The target is a bacterial HEAT repeat domain-containing protein.

Target sequence: MTSPEGATGSPHGKKGTGIGSRKRILERLLSARIDQTDSELNRFTPMQVINSLFSFLYHGDASMKSKAVSLMGKTVAALAEDDMESGRNVVRRLMWNLNDESGSIGWGSPEAMGEILARHEKLACEYGHILASYTRPEGNYLENAILQRGLLWALLRVWRTRPELFTRWDPLIPPYLESADPAVRGLAAELLGGLREKQAYHALSGLLEDDSEYENPMEPDGLKRRVKDAAREALEKIESETE

Starting minibinder: MNSEEMSDFLNSFFRKAFDEAFLRVEQFKKSKKLSLEERLEQIDNFLDSLKDYLSDRIAEKADTKELQEEFKKKAEKRRKKMKTFFRSFIKSQS

Backbone model:
Amino acid sequence: MTSPEGATGSPHGKKGTGIGSRKRILERLLSARIDQTDSELNRFTPMQVINSLFSFLYHGDASMKSKAVSLMGKTVAALAEDDMESGRNVVRRLMWNLNDESGSIGWGSPEAMGEILARHEKLACEYGHILASYTRPEGNYLENAILQRGLLWALLRVWRTRPELFTRWDPLIPPYLESADPAVRGLAAELLGGLREKQAYHALSGLLEDDSEYENPMEPDGLKRRVKDAAREALEKIESETE
Amino acid sequence: MNSEEMSDFLNSFFRKAFDEAFLRVEQFKKSKKLSLEERLEQIDNFLDSLKDYLSDRIAEKADTKELQEEFKKKAEKRRKKMKTFFRSFIKSQS
Repeated sequence: MTSPEGATGSPHGKKGTGIGSRKRILERLLSARIDQTDSELNRFTPMQVINSLFSFLYHGDASMKSKAVSLMGKTVAALAEDDMESGRNVVRRLMWNLNDESGSIGWGSPEAMGEILARHEKLACEYGHILASYTRPEGNYLENAILQRGLLWALLRVWRTRPELFTRWDPLIPPYLESADPAVRGLAAELLGGLREKQAYHALSGLLEDDSEYENPMEPDGLKRRVKDAAREALEKIESETE
Repeated sequence: MNSEEMSDFLNSFFRKAFDEAFLRVEQFKKSKKLSLEERLEQIDNFLDSLKDYLSDRIAEKADTKELQEEFKKKAEKRRKKMKTFFRSFIKSQS
């Protein structure tokens, strides 16, 4: 005598217009090789799409997570153009999910924040300092390596699109070169190279024999890099005479 | 309350505190009447006011003394982290 949800129902056998139907549509679209999202999502409000996307931010499939982050950023940025307070509310919800590290609900939140701020300048002005503060032990330090990977990616994303705002935020990156997590070390090296952070020269040089492999969590082709290669590229950028 | 119920209680409480703290911080920025130090003091006072209230509620609700001590520690850790978060946010606005 069980009514187990373990059966999860039959995702193929029913059609609906509610939350379950919306999540099934998103799951199919986000797992597809082609990005054909707009026409099937037009029947939902932006907030309905955004609300359903939150569960995909911590999805185990990196391609699906990456597409969910991209769609979240696009949808929130568009929403904020018409209703700034609704855009703020989504960013605050992402920050709330990061405020409790005891579960996985915050996984993907740093990436989503980075994508949103990359796409929307006013939100970047209001929340970029908070994104950067997650790097600092005296700030809002994220202890979890999965969150640190996402944070470093998010900072890279915002740096590449909004470098003039980024320089005001003063994130603390060099200590991440000593992380036990190779993805954290590699992403930190990539960011320090982009920033031309000369103070990291010696720490980056210490990684030149680090054969550990990592994946960029948001890169769709899944190519692995070695930490030493990221460190070498960073040193080359730091030694460049421009920027 | 058992461990799961205590966790739900604490999470719900801190979600409300988080939303309230944000409202206060954004009101401080809009008013422009308070110095940075005054804004930090206001958010400190709000978050510090939660300490004794939570301690009393946890003592009232927890089924055992062990659970009570566990959740008092968790509540203090979350309160301090939230305090750091909002102090950092206020400083970033100046």

Every structure and binding outcome here comes from prediction, and none has been measured.

The first mutant is S88→V, in helix 3 of the binder, where the serine only grazes target I130, S133 and N140. It ranks far higher than the starting design and becomes the current lead. The valine sits snugly against target I130 and S133. The likely reason is that a compact, branched hydrocarbon covers the nonpolar isoleucine better than a small hydroxyl-bearing side chain can.

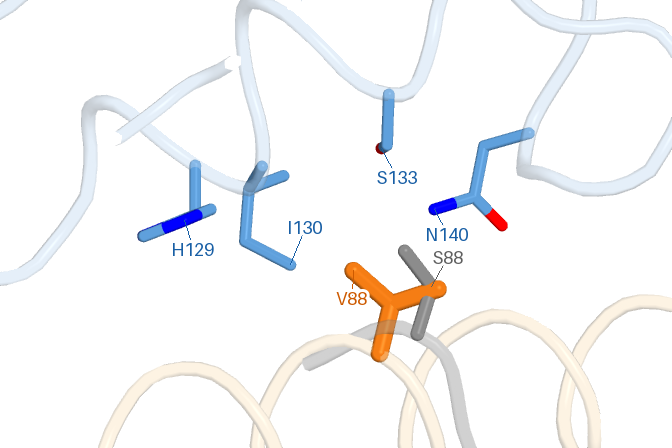
S88→V beside target H129, I130, S133 and N140, with the old side chain in gray, the new one in orange and target residues in blue. Each close-up shows one of several predicted models, with close polar atoms joined by dashes; the text follows the consensus of the predictions, so the two can differ.

Next is F14→Y + K81→Q. Binder F14, in helix 1, rests on target W96, while K81, in helix 3, forms a salt bridge with target E101. The pair is computed to be unfavorable. Y14 hardly reaches W96, and the uncharged Q81 only brushes target N99, E101 and N140. Binder F18 also loses its packing on target M95, and binder E26 its salt bridge to target R92. Both sides of the interface seem to loosen, so either replacement could be responsible.

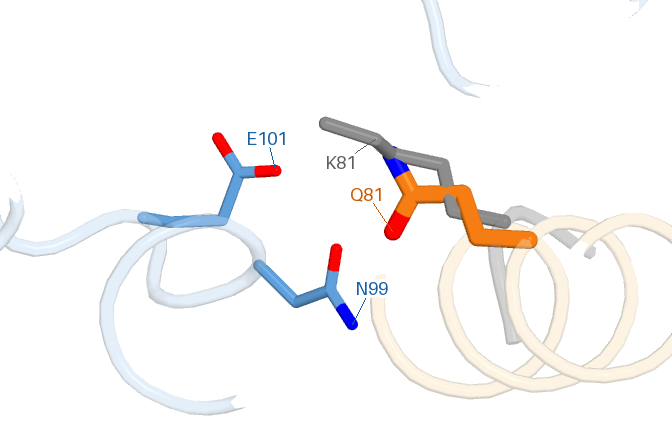
K81→Q with target N99 and E101.

K81→R + F89→K changes the same salt-bridging lysine along with a helix 3 phenylalanine that lies against target Y127 and I130. This mutant ranks far worse, and the prediction cannot place it reliably on the target. Arginine keeps the positive charge, whereas lysine at 89 puts a charge where a ring covered nonpolar surface. That makes F89→K the more natural suspect, though it is not tested alone.

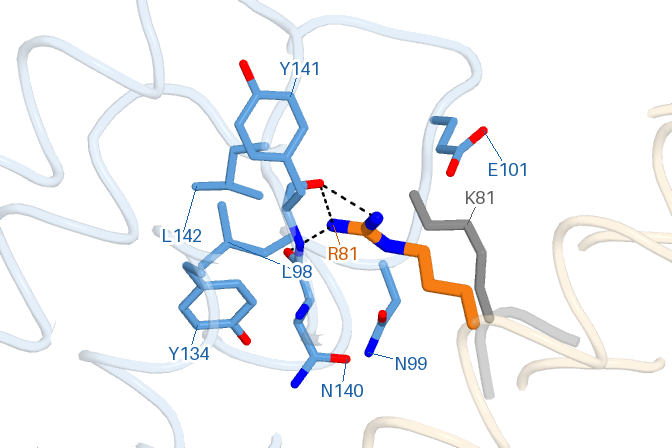
K81→R with target L98, N99, E101, Y134, N140, Y141 and L142.

In N11→L + F89→Y, the helix 1 asparagine is just within reach of target W96, and F89 again starts on target Y127 and I130. The modelled interface deteriorates. L11 does pack against W96 and Y89 keeps both neighbors, but the salt bridge from binder E26 to target R92 disappears. The tyrosine hydroxyl may suit this nonpolar patch poorly, although the leucine could equally be the cause.

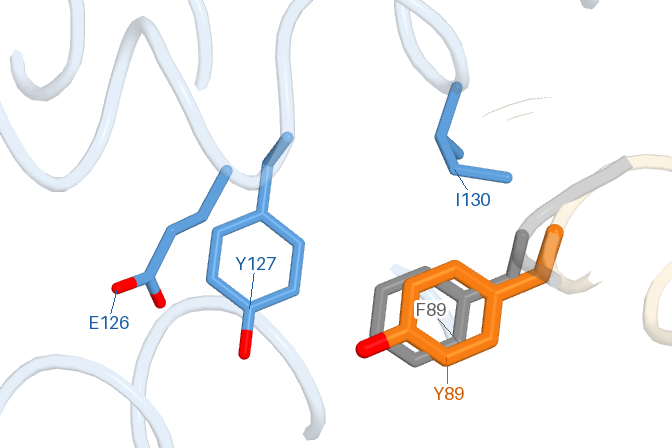
F89→Y with target E126, Y127 and I130.

R15→A + F89→K replaces a helix 1 arginine that lies along target W96, plus the ring on target Y127 and I130. The result ranks far lower, with no dependable binding arrangement. Alanine is probably too short to cover the tryptophan, and both mutants containing K89 have now lost their pose. That adds to the suspicion about a charge at 89 without proving it.

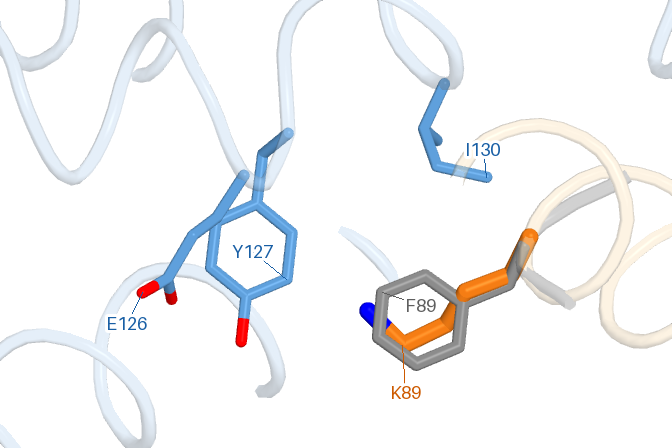
F89→K laid onto the earlier design's pose, with target E126, Y127 and I130.

R15→M + M82→W pairs the arginine on target W96 with a helix 3 methionine that makes only glancing contact with target W96 and N99. The combination is computed to be strongly unfavorable. Yet M15 packs against target R93 and W96, and W82 against W96 and N99, while binder E26 loses its salt bridge to target R92. The new contacts do not explain so large a drop. The bulky indole may shift the binder, or the arginine's charge may be missed.

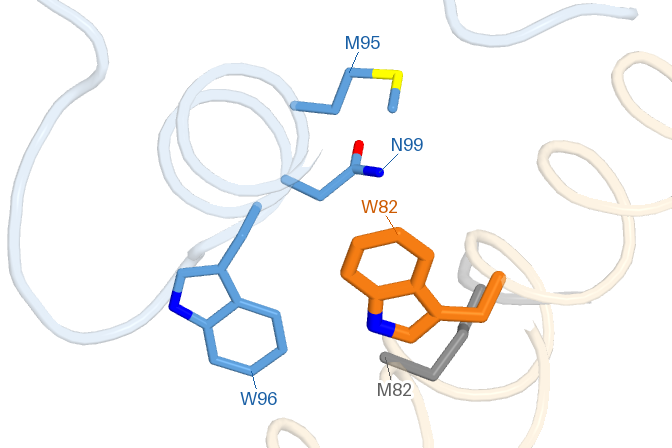
M82→W with target M95, W96 and N99.

F14→V + R15→Y alters two helix 1 neighbors that both lean on target W96. It ranks far worse than the current lead, and its position on the target is uncertain. Valine has less reach than phenylalanine, and tyrosine swaps a flexible cation for a rigid ring, so the fit around W96 may be upset at either position.

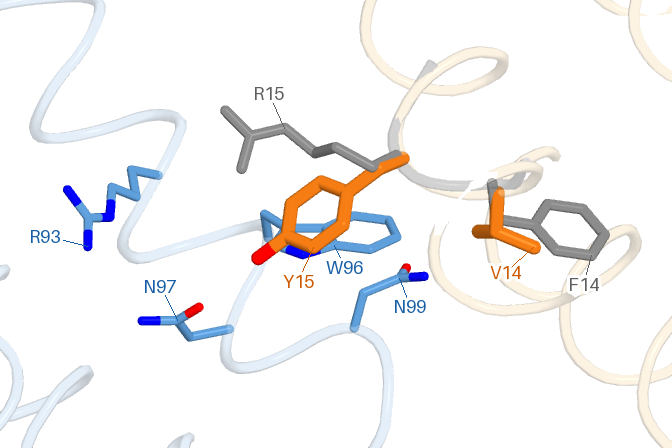
R15→Y and F14→V laid onto the earlier design's pose, with target R93, W96, N97 and N99.

With R15→F + F18→V, the arginine on target W96 changes together with the helix 1 ring that spans target M95 and W96. This mutant ranks far lower, and no trustworthy pose emerges. Shrinking residue 18 plausibly leaves a gap that a ring at 15 cannot fill. Every mutant so far that removes the charge at 15 has fallen sharply, but each carries a second replacement.

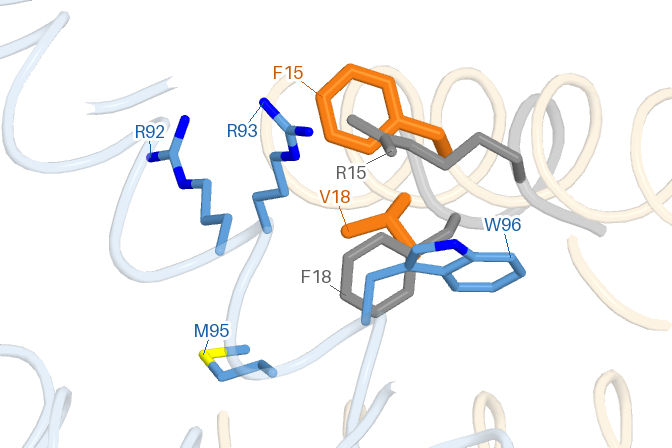
F18→V and R15→F with target R92, R93, M95 and W96.

F89→W is a single replacement of the ring resting on target Y127 and I130. It is computed to be unfavorable, so the current lead still carries only S88→V. Tryptophan touches the same two residues, and the contacts offer no clear explanation. Taken with the tyrosine and lysine mutants, this suggests that the site prefers a ring of phenylalanine's size with no polar group.

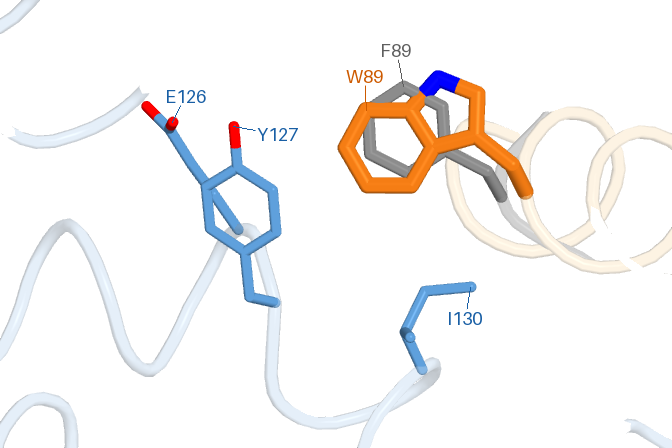
F89→W with target E126, Y127 and I130.

F14→L + E26→D changes two helix 1 residues, the phenylalanine on target W96 and the glutamate that pairs with target R92. The modelled interface improves, and both replacements join the current lead. L14 still packs on W96, the shorter D26 has no stable target contact, and binder K81 gains a hydrogen bond to the backbone of target N99. Leucine may keep enough nonpolar reach while letting the binder settle differently, but the credit cannot be divided. The R92 salt bridge is evidently dispensable here, so its loss in earlier mutants need not explain their decline.

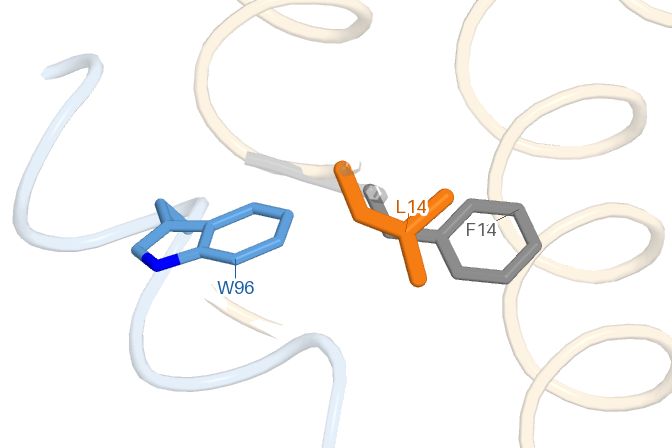
F14→L with target W96.

F85→Y + V88→F returns to helix 3. Binder F85 packs against target M95, I130 and N140 and makes a backbone hydrogen bond with N140, while V88 sits on I130. The mutant ranks lower. Y85 now lies against target M95, Y134 and N140 without that hydrogen bond, F88 rests on target H129 and S133, and binder K81 loses its bond to the target N99 backbone. Neither new ring packs on I130, which suggests that the larger pair cannot sit as closely over it.

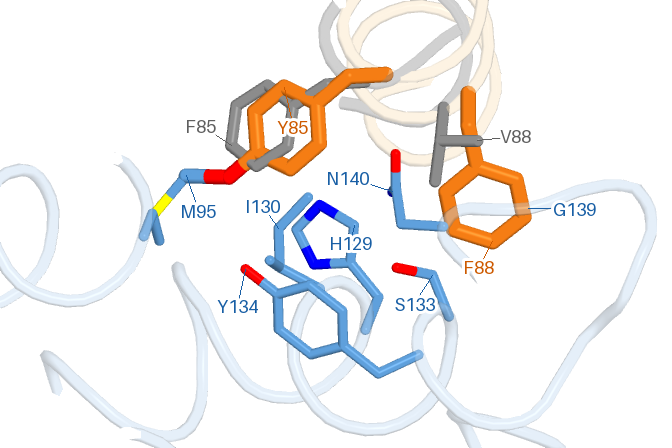
F85→Y and V88→F with target M95, H129, I130, S133, Y134, G139 and N140.

Next comes F18→W + S55→K. In the current lead, F18 contacts target R92, M95 and W96, whereas S55, in helix 2, has no lasting contact with the target. The pair is computed to be favorable, and both replacements are carried forward. W18 packs on M95 and W96, binder K81 now packs on target N99, and K55 stays clear of the interface. A broader ring covering the methionine and tryptophan is the simplest explanation, though an indirect effect of the lysine remains possible.

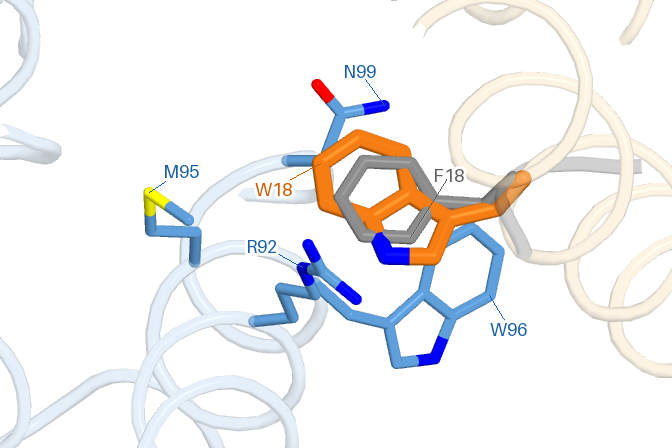
F18→W with target R92, M95, W96 and N99.

F22→Y + K81→M replaces the helix 1 ring lying on target R92 and the lysine lying on target N99. It ranks far worse, and the binder can no longer be placed with confidence. Methionine keeps a long chain but drops the charge near the acidic target loop containing D100 and E101. The hydroxyl at 22 could also be at fault, and charge alone guarantees nothing at 81, since the arginine mutant fell too.

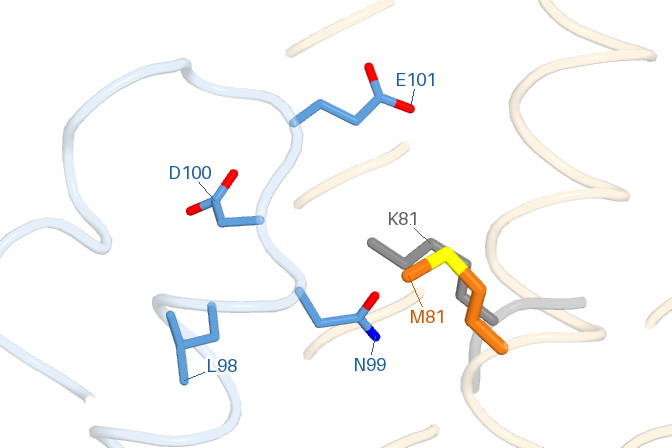
K81→M with target L98, N99, D100 and E101.

In W18→Y + T84→N, the tryptophan starts on target M95 and W96, and the helix 3 threonine on target G139. The ranking is essentially unchanged, and the current lead stays. Y18 packs on target R92 and W96 and hydrogen-bonds to the R92 backbone, while N84 bonds to the backbone of target E138 and G139. However, binder R78 and K81 lose their packing on target D100 and N99, respectively, and binder D26 approaches the like-charged target E85. The gains and losses may simply cancel.

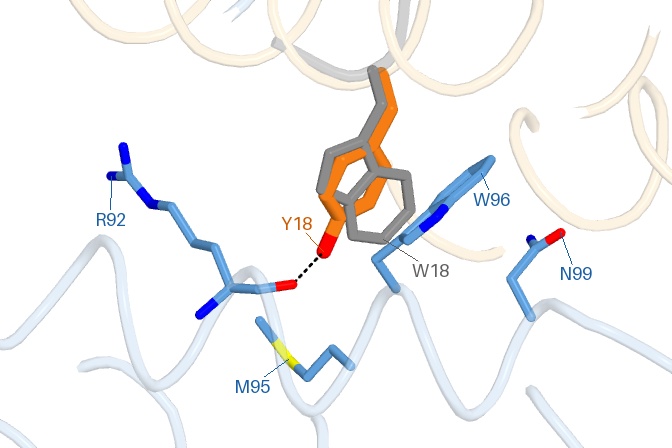
W18→Y with target R92, M95, W96 and N99.

R15→K changes only the arginine lying along target W96. It ranks about level with the current lead and is not adopted. Lysine keeps the W96 contact, while binder D26 gains a salt bridge to target R92 but also comes near the negative target E85. A long, positively charged chain of either kind seems to serve at 15, as might be expected beside an electron-rich indole ring.

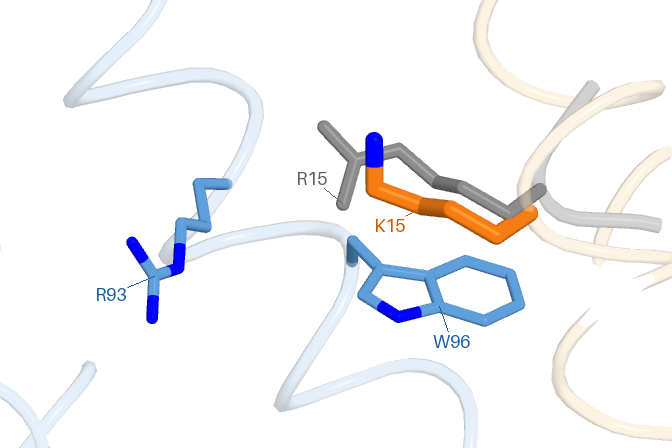
R15→K with target R93 and W96.

The best design overall carries F14→L + F18→W + E26→D + S55→K + S88→V. It ranks far higher than the starting minibinder, and its interface is predicted with confidence.

Final sequence: MNSEEMSDFLNSFLRKAWDEAFLRVDQFKKSKKLSLEERLEQIDNFLDSLKDYLKDRIAEKADTKELQEEFKKKAEKRRKKMKTFFRVFIKSQS

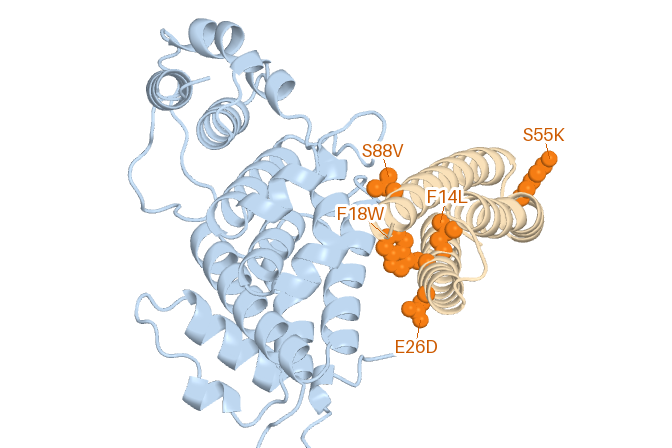
The whole final complex, with the target in pale blue, the binder in pale orange and the side chains that differ from the start as orange spheres.

For this target, the predictions favor close coverage of two largely nonpolar patches. Around target M95 and W96, binder helix 1 does best with leucine at 14, arginine or lysine at 15 and a large aromatic at 18, with F22 resting on target R92 nearby. Around target Y127 and I130, helix 3 does best with phenylalanine at 85 and 89 and a compact valine at 88, the one gain traced to a single replacement. Binder R78, K81, T84 and S92 complete the interface against target D100, N99, G139 and H129, respectively, while a salt bridge from position 26 appears optional.

The predictions disfavor tryptophan at 89. With less certainty, because these replacements came in pairs, they also argue against a charge or hydroxyl at 89, valine at 14 or 18, an uncharged residue at 15, replacing K81, tyrosine at 14 or 22, and extra bulk at 82, 85 or 88.